# Mutating a nanobody against a DUF2524 family protein

The target was a DUF2524 family protein from Bacillaceae.

Target sequence: MVNQKLKEALIQVEIAERNLMDAQGNNDPQHYQRASLDIHYAQSLLNSVHGIIQDASQEEQQQYHRAQEMMRILEETHASL

Starting nanobody, numbered sequentially along the chain: DVQLVESGGGLVQAGGSLRLSCAASGFTFDRNSMYWGRQAPGKGREWVSGISGLLGTTYYASSVKGRFTISRDNAKNTLYLQMNNLKPEDTALYYCATNVVETDGRRLLKLYWGQGTQVTVSS

Predicted structure:
């Protein structure tokens, strides 16, 4: 079963990755700020599923863990810019 | 060593089609996001399309949506861009790109680019 909250969060993580890539290629404050906002929003969506993830399928739990690892990488990458 | 080598560019008349290929090596192809970008003469780089490593979700710039299709063949480590109904404004150097997690002390995404393949669309 696919939880809609989890799916929304995973999509936002992908958007954050894409927009961080934009910031890596464009050295201006607007791209940097946009990436920051996307990362923050994606993390907030992932946080909102924290209480329900233990009841999710094994596949959904794996997706959640991969997304959390990606978020840590995105945060570190953004901070290094 | 991350390597990205584009091919398939050329000269085509407006309305025509081309398929670009990007041969990739030096990273886990099916777990990394892959992208196509382009740079027209005298303009900045723009992202054209992408395919995510997490869900395989595809992305298209509004200027190419409905005309371009991104795909990948994980067995061949090759990324494709099918470009249909080409317009003169699609003329650009097209390059593929990927983000790879580097382990040089911090776990950071580092963006790698190919050298590009020229697409020229005559009016």
């Amino acid at each position: 079963m696919v939880n809609q909250k989890l799916k929304e969060a995973l999509i936002q993580v992908e958007i954050a990755e894409r927009n961080l890539m934009d910031a890596q290629g464009n050295n201006d404050p607007q791209h940097y700020q946009r990436a920051s906002l996307d990362i923050h929003y994606a993390q907030s969506l992932l946080n909102s599923v924290h209480g329900i993830i233990q009841d999710a399928s094994q596949e959904e739990q794996q997706q959640y863990h991969r997304a959390q690892e990606m978020m840590r990488i995105l945060e570190e990458t953004h901070a290094s810019l | 060593d991350v390597q990205l080598v584009e091919s398939g560019g050329g000269l085509v008349q407006a309305g025509g089609s081309l398929r670009l290929s990007c041969a990739a090596s030096g990273f886990t192809f099916d777990r990394n996001s892959m992208y196509w970008g382009r740079q027209a003469p005298g303009k900045g780089r723009e992202w054209v399309s992408g395919i995510s490593g997490l869900l395989g979700t595809t992305y298209y710039a509004s200027s190419v949506k409905g005309r371009f299709t991104i795909s990948r063949d994980n067995a061949k480590n090759t990324l494709y861009l099918q470009m249909n109904n080409l317009k003169p404004e699609d003329t650009a150097l097209y390059y593929c790109a990927t983000n790879v997690v580097e382990t040089d002390g911090r776990r950071l995404l580092k963006l790698y680019w190919g050298q590009g393949t020229q697409v020229t669309v005559s009016s």

All structures and binding outcomes here were computed, not measured.

## R31D

Carrying R31D, the binder was predicted to bind about as well as the starting design, which remained the current lead. In CDR1, R31 had placed its positive charge near the target's R66, whereas aspartate only grazed that residue. Removing a likely repulsion brought no clear gain, suggesting that the pairing cost little.

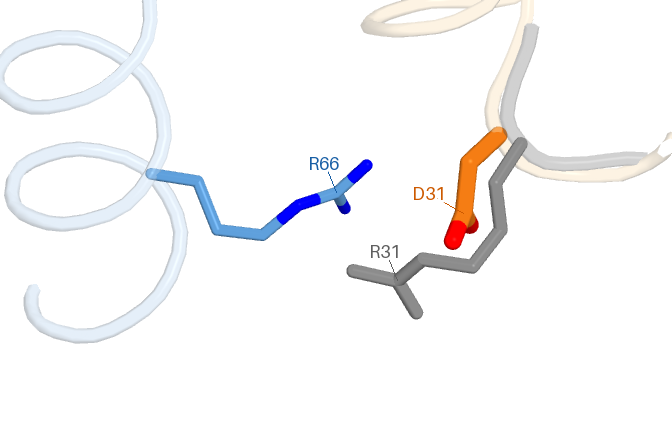
R31D beside target R66, with the old side chain gray, the new one orange and the target blue. The close-ups each come from a single predicted structure, whose polar contacts are dashed; the description keeps to bonds found in a majority of the models.

## L55I

The L55I mutant was evaluated, and the predicted effect was too small to displace the lead. In CDR2, leucine had rested against target L10 and E14 and hydrogen-bonded to E14 through its backbone. Isoleucine, equally hydrophobic but branched nearer the backbone, kept L10 and exchanged the E14 contacts for packing against target Q63, apparently an even trade.

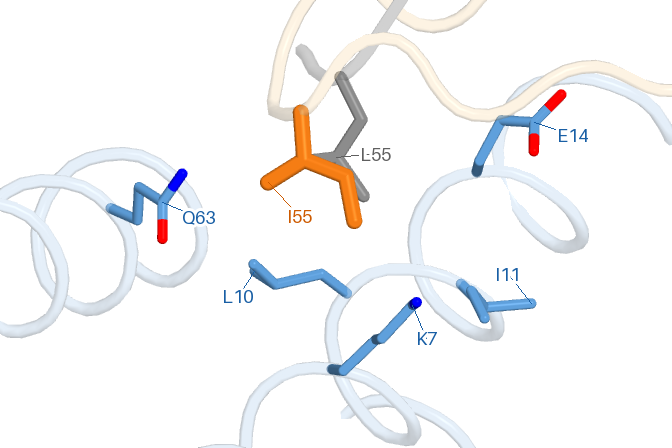
L55I with target K7, L10, I11, E14 and Q63.

## Y59F

The mutation Y59F was made in CDR2, with no real change in predicted binding, and was not kept. Both rings lay against target R18, so the tyrosine hydroxyl seemed dispensable. Elsewhere, binder N99 gained a hydrogen bond to target E17 without any net benefit.

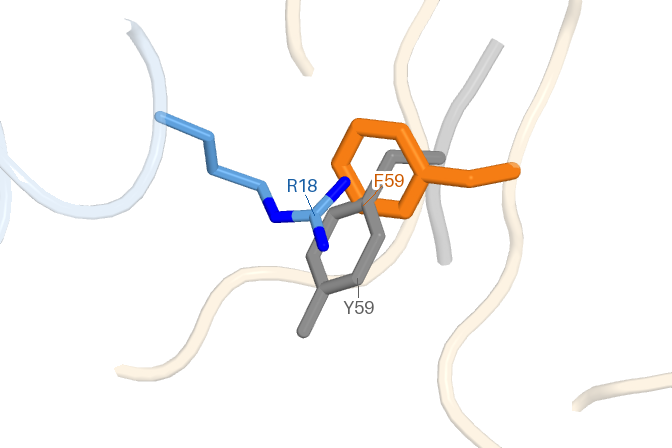
Y59F beside target R18.

## R106Q

For predicted binding, R106Q was neutral, and the lead stood. In CDR3, R106 had formed a salt bridge with target E76 and a hydrogen bond to its backbone, while glutamine made no lasting contact. A salt bridge can contribute less than its appearance suggests, since water competes for both charges.

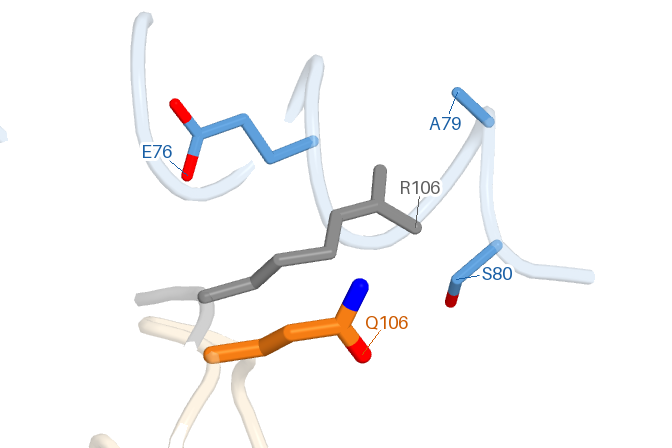
R106Q with target E76, A79 and S80.

## S33R

With S33R, the binder was predicted to bind worse than the current lead. The small CDR1 serine had hydrogen-bonded to target E17. Arginine packed against and formed salt bridges with target E14 and E17, and binder N99 gained packing on target M21. These added contacts did not explain the decline, though fitting a long, charged side chain here may have cost more than it returned.

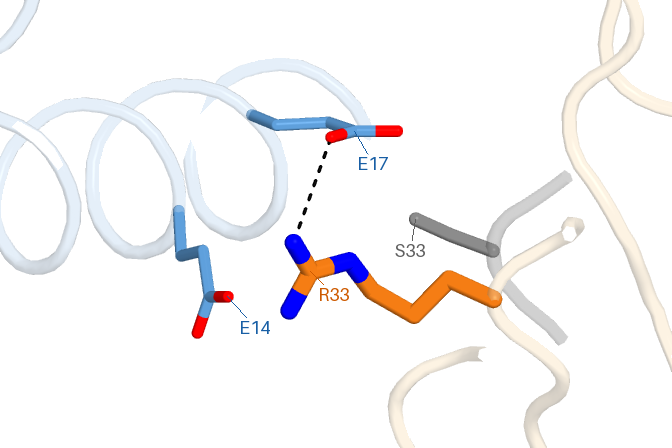
S33R with target E14 and E17.

## R31K, Y59H and R107N

The mutant combining R31K, Y59H and R107N was assessed, and the computed verdict was detrimental. K31 preserved the like-charge pairing with target R66, and H59 traded packing on target R18 for a hydrogen bond to E14. In CDR3, N107 lost the salt bridge to target E69 and only brushed I73.

Framework W47 also shifted from target M21 and D22 to R18, while binder N99 picked up M21. No single mutation could be blamed.

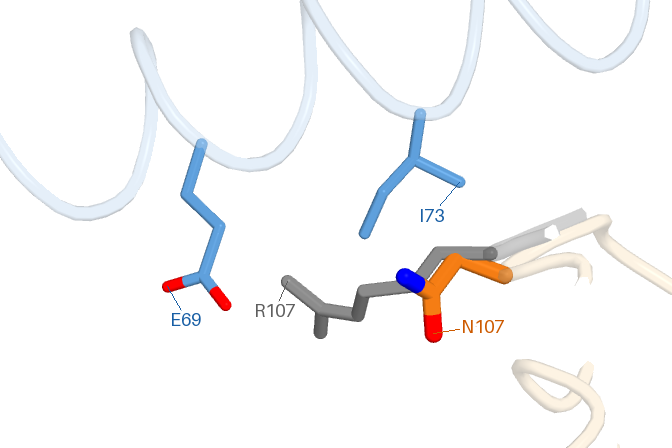
R107N with target E69 and I73.

## S33I, Y59T and L109G

S33I, Y59T and L109G were introduced together, and predicted binding declined. The mutant could not be placed reliably on the target, so only the old contacts could be read. S33 had hydrogen-bonded to target E17, and Y59 had lain against target R18. In CDR3, L109 had packed against target I73 and T77, with backbone hydrogen bonds to Q24 and T77. Glycine there would remove hydrophobic surface and loosen the loop, a plausible but unisolated cause.

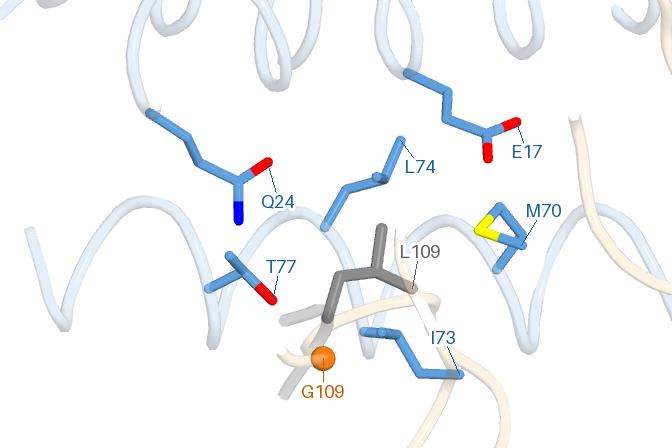
L109G laid onto the earlier design's pose, with target residues including Q24, I73 and T77.

## S33I, S52R and V101A

As far as modelled binding went, S33I with S52R and V101A was detrimental. I33 replaced the hydrogen bond to target E17 with nonpolar packing, a poor match for a carboxylate. In CDR2, R52 exchanged serine's hydrogen bond to target E14 for a salt bridge, but brought positive charge near target R18. In CDR3, A101 nearly lost valine's contact with target I73. Any of these could have outweighed a new hydrogen bond from binder N99 to target Q24.

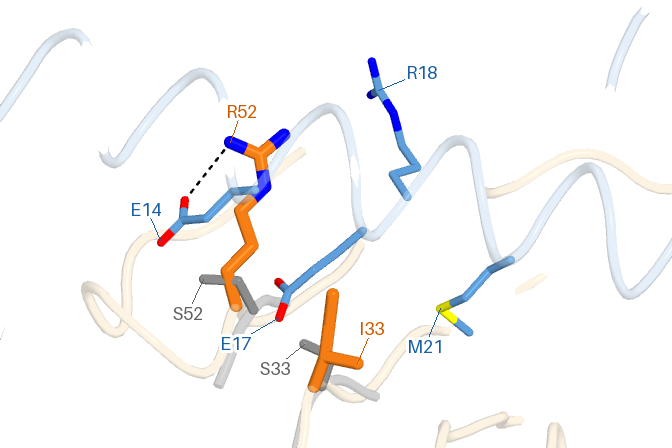
S52R and S33I with target E14, E17, R18 and M21.

## S52E, L55Q and Y59M

Carrying S52E, L55Q and Y59M, the binder fell behind the current lead in predicted binding, and no trustworthy pose emerged. The original CDR2 residues had engaged target L10, E14 and R18. Glutamate at binder position 52 might have repelled target E14, and glutamine at 55 would offer target L10 a less hydrophobic partner, but neither idea could be checked.

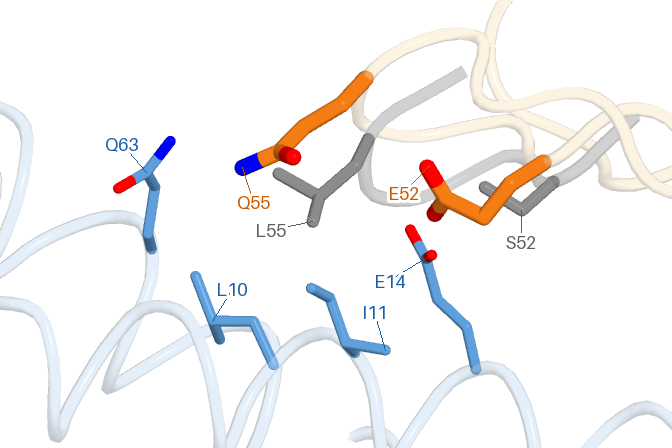
L55Q and S52E laid onto the earlier design's pose, with target L10, I11, E14 and Q63.

## N99A

The N99A mutant was judged beneficial for predicted binding and became the current lead. In CDR3, asparagine had only skimmed target E17, M21 and Q24, whereas alanine packed against M21. A methyl group probably suited that methionine better than a polar amide with no firm partner.

Other binder residues adjusted: L109 moved its packing from target I73 to M21, L111 gained a backbone hydrogen bond to target Q24, and L54 reached target L10. Binder W47 lost its hydrogen bond to target D22.

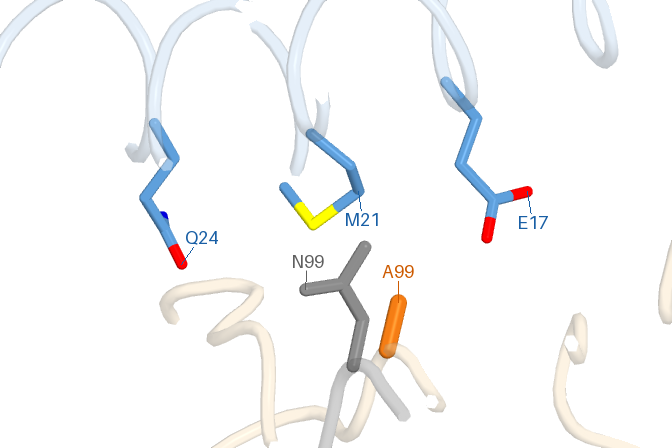
N99A with target E17, M21 and Q24.

## T57S

T57S was added to the N99A design, and predicted binding improved, making this the current lead. Both threonine and serine at this CDR2 position hydrogen-bonded to target E14, so the local contact did not explain the gain. Dropping the methyl group may have let the interface settle differently, consistent with new packing between binder W47 and target R18.

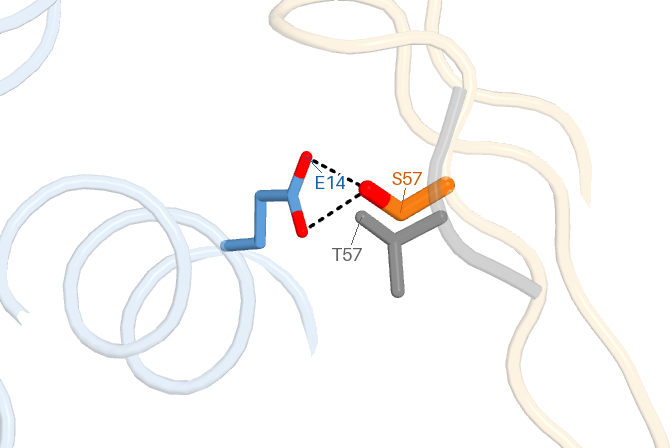
T57S beside target E14.

## K110I

In terms of computed binding, K110I was detrimental and was not kept. The CDR3 lysine had made only glancing contact with target M21 and Q24, and isoleucine merely brushed Q24. The larger changes lay elsewhere: binder Y35 lost its packing on target R18, and binder W47 lost its packing on target R18 and M21 while regaining the hydrogen bond to D22. The harm therefore seemed indirect.

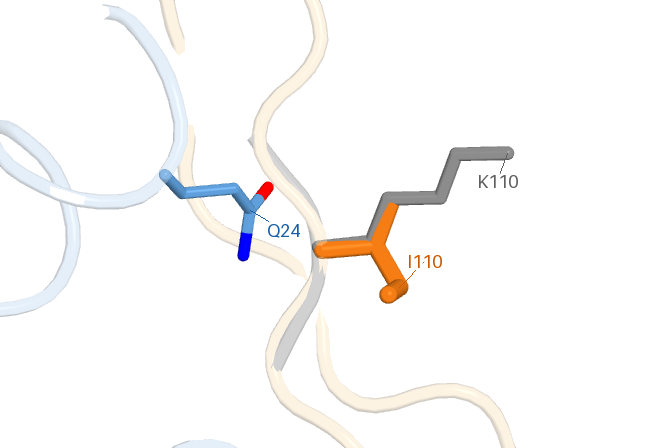
K110I beside target Q24.

## L111I

With L111I, the binder was predicted to bind far worse than the current lead. This CDR3 leucine had packed against target M21 and hydrogen-bonded to Q24 through its backbone. Isoleucine packed against both but lost the hydrogen bond, and binder L54 and L109 lost their packing on target L10 and M21, respectively.

These were contacts that had arrived with N99A. Branching next to the backbone may have distorted the loop, showing how disruptive a seemingly conservative swap can be.

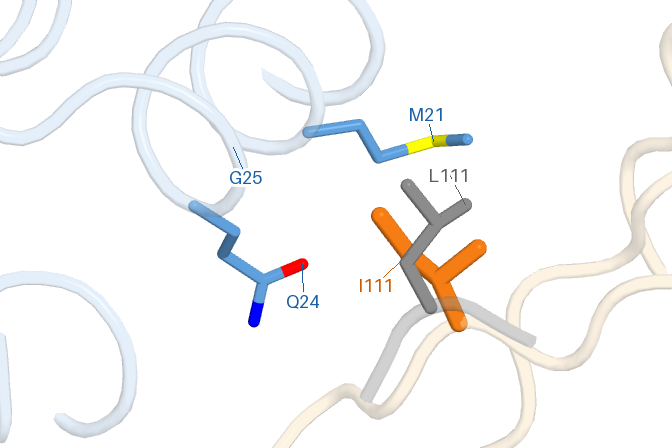
L111I with target M21, Q24 and G25.

## S52G, L55I and V101I

The mutant with S52G, L55I and V101I was evaluated; the predicted effect was beneficial, and it became the current lead. G52 gave up serine's hydrogen bond to target E14, but the backbones of binder G53, L54 and G56 gained hydrogen bonds to that glutamate. I55 kept its own backbone bond to E14 and packed against target L10 and I11, while binder L54 let go of L10. I101 retained valine's packing on target I73.

Glycine may have allowed CDR2 to close around the carboxylate, which backbone NH groups suit well. However, S52G was never tested alone, and L55I had been neutral only in an earlier background, so the credit belonged to the set.

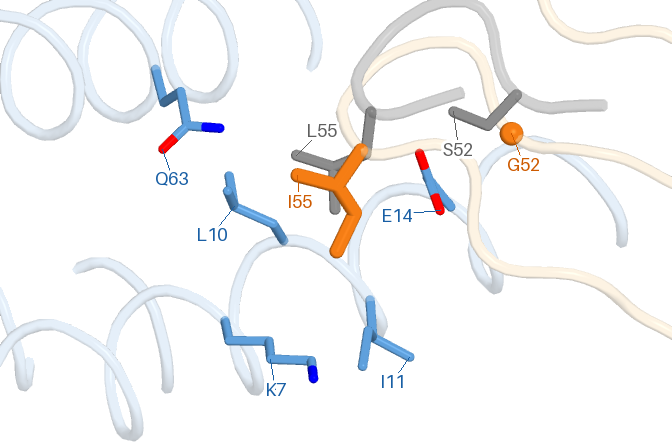
L55I and S52G with target K7, L10, I11, E14 and Q63.

## G52R, A99S and L109G

G52R, A99S and L109G were made together, and the outcome was a large decline in predicted binding, with no dependable pose. Arginine could have crowded the loop around target E14, and serine put a polar group where A99 had met target M21. Glycine removed the L109 side chain, which in the lead lay against target E17, M21 and T77. Their separate costs remained unknown.

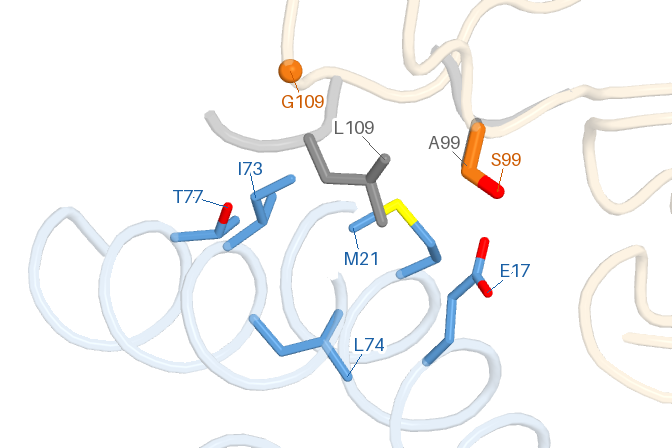
L109G and A99S laid onto the earlier design's pose, with target E17, M21, I73, L74 and T77.

## S33R, L54Q and Y59N

For modelled binding, S33R with L54Q and Y59N was strongly detrimental, and the mutant's placement was too uncertain to interpret. In the lead, S33 had bonded to target E17, L54 had nestled among target V13, E14, R66 and A67, and Y59 had covered target R18. S33R had already been unfavorable alone, and replacing leucine and tyrosine with polar amides probably added to the damage.

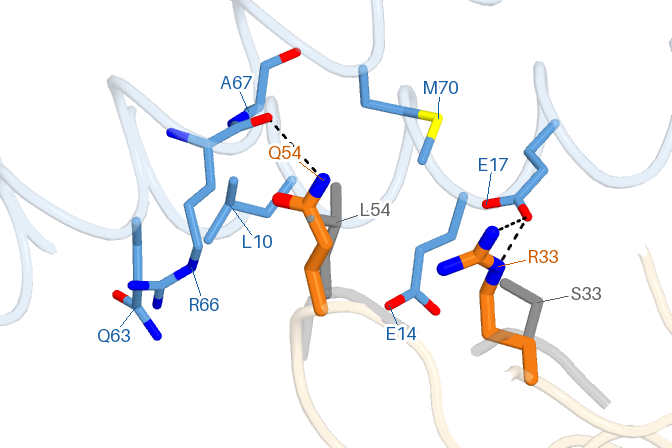
L54Q and S33R with target residues including E14, E17, R66 and A67.

## E102V

Carrying E102V, the binder was essentially unchanged in predicted binding, and the lead was retained. Neither glutamate nor valine at this CDR3 position touched the target consistently, which probably explained the tolerance. Binder R107 gained packing on target E69, to no evident advantage.

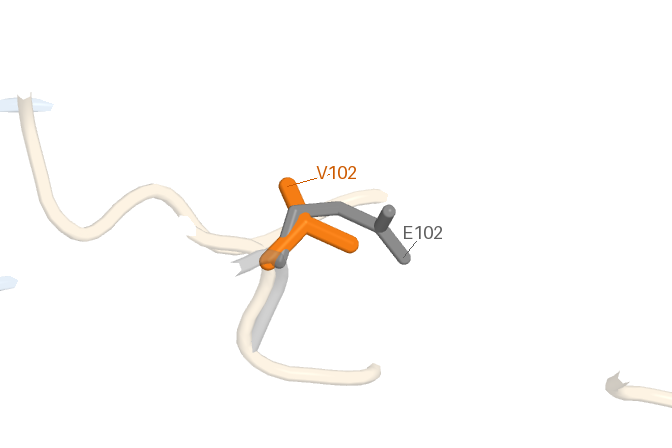
E102V, with no target residue near enough to be drawn.

## R106K

The R106K mutant was assessed as inconsequential for predicted binding and was not adopted. In the current lead, R106 no longer formed its original salt bridge and only grazed target S80; lysine similarly grazed target E76. As with R106Q, this position appeared peripheral.

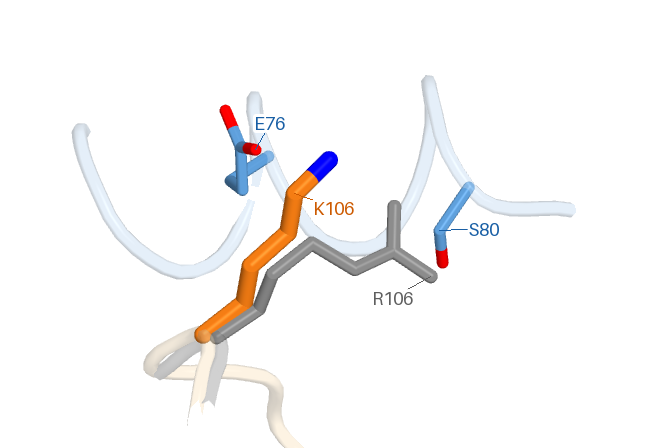
R106K with target E76 and S80.

## S52G, L55I, T57S, N99A and V101I together

The best design carried S52G, L55I, T57S, N99A and V101I. It was predicted to bind far better than the starting nanobody, and its interface was modelled with confidence.

Final sequence: DVQLVESGGGLVQAGGSLRLSCAASGFTFDRNSMYWGRQAPGKGREWVSGIGGLIGSTYYASSVKGRFTISRDNAKNTLYLQMNNLKPEDTALYYCATAVIETDGRRLLKLYWGQGTQVTVSS

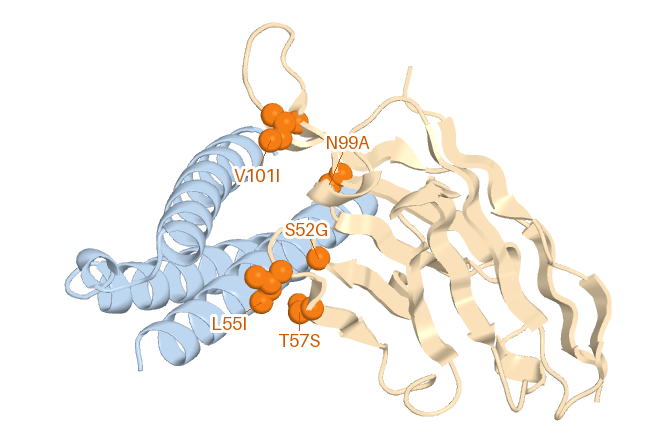
The whole final complex, with the target pale blue, the binder pale orange and the side chains that differ from the start as orange spheres.

On this helical site, the predictions favored a CDR2 that held target E14 through the backbone of binder residues 53 to 57 and the S57 hydroxyl, with glycine at 52. Hydrophobic L54 and I55 covered the neighboring target residues L10, I11, V13 and A67. A small, polar S33 suited target E17, while the binder's aromatic Y35, W47 and Y59 lay against target R18.

In CDR3, they favored nonpolar side chains of particular shapes: alanine at 99 and leucines at 109 and 111 around target M21, with the leucine backbones bonding to target Q24 and, for L109, T77. Binder I101 met target I73, L108 met target E76 and S80, and R107 paired with target E69, although their individual worth was not established. Binder positions 31, 102 and 106 tolerated the single mutations tried.

The predictions argued against arginine at binder position 33 and isoleucine at 110 or, especially, 111. Charged residues at 52, glycine at 109 and residues other than tyrosine or phenylalanine at 59 also looked best avoided, though they appeared only in combinations. Overall, close fit and backbone hydrogen bonds were favored over added salt bridges.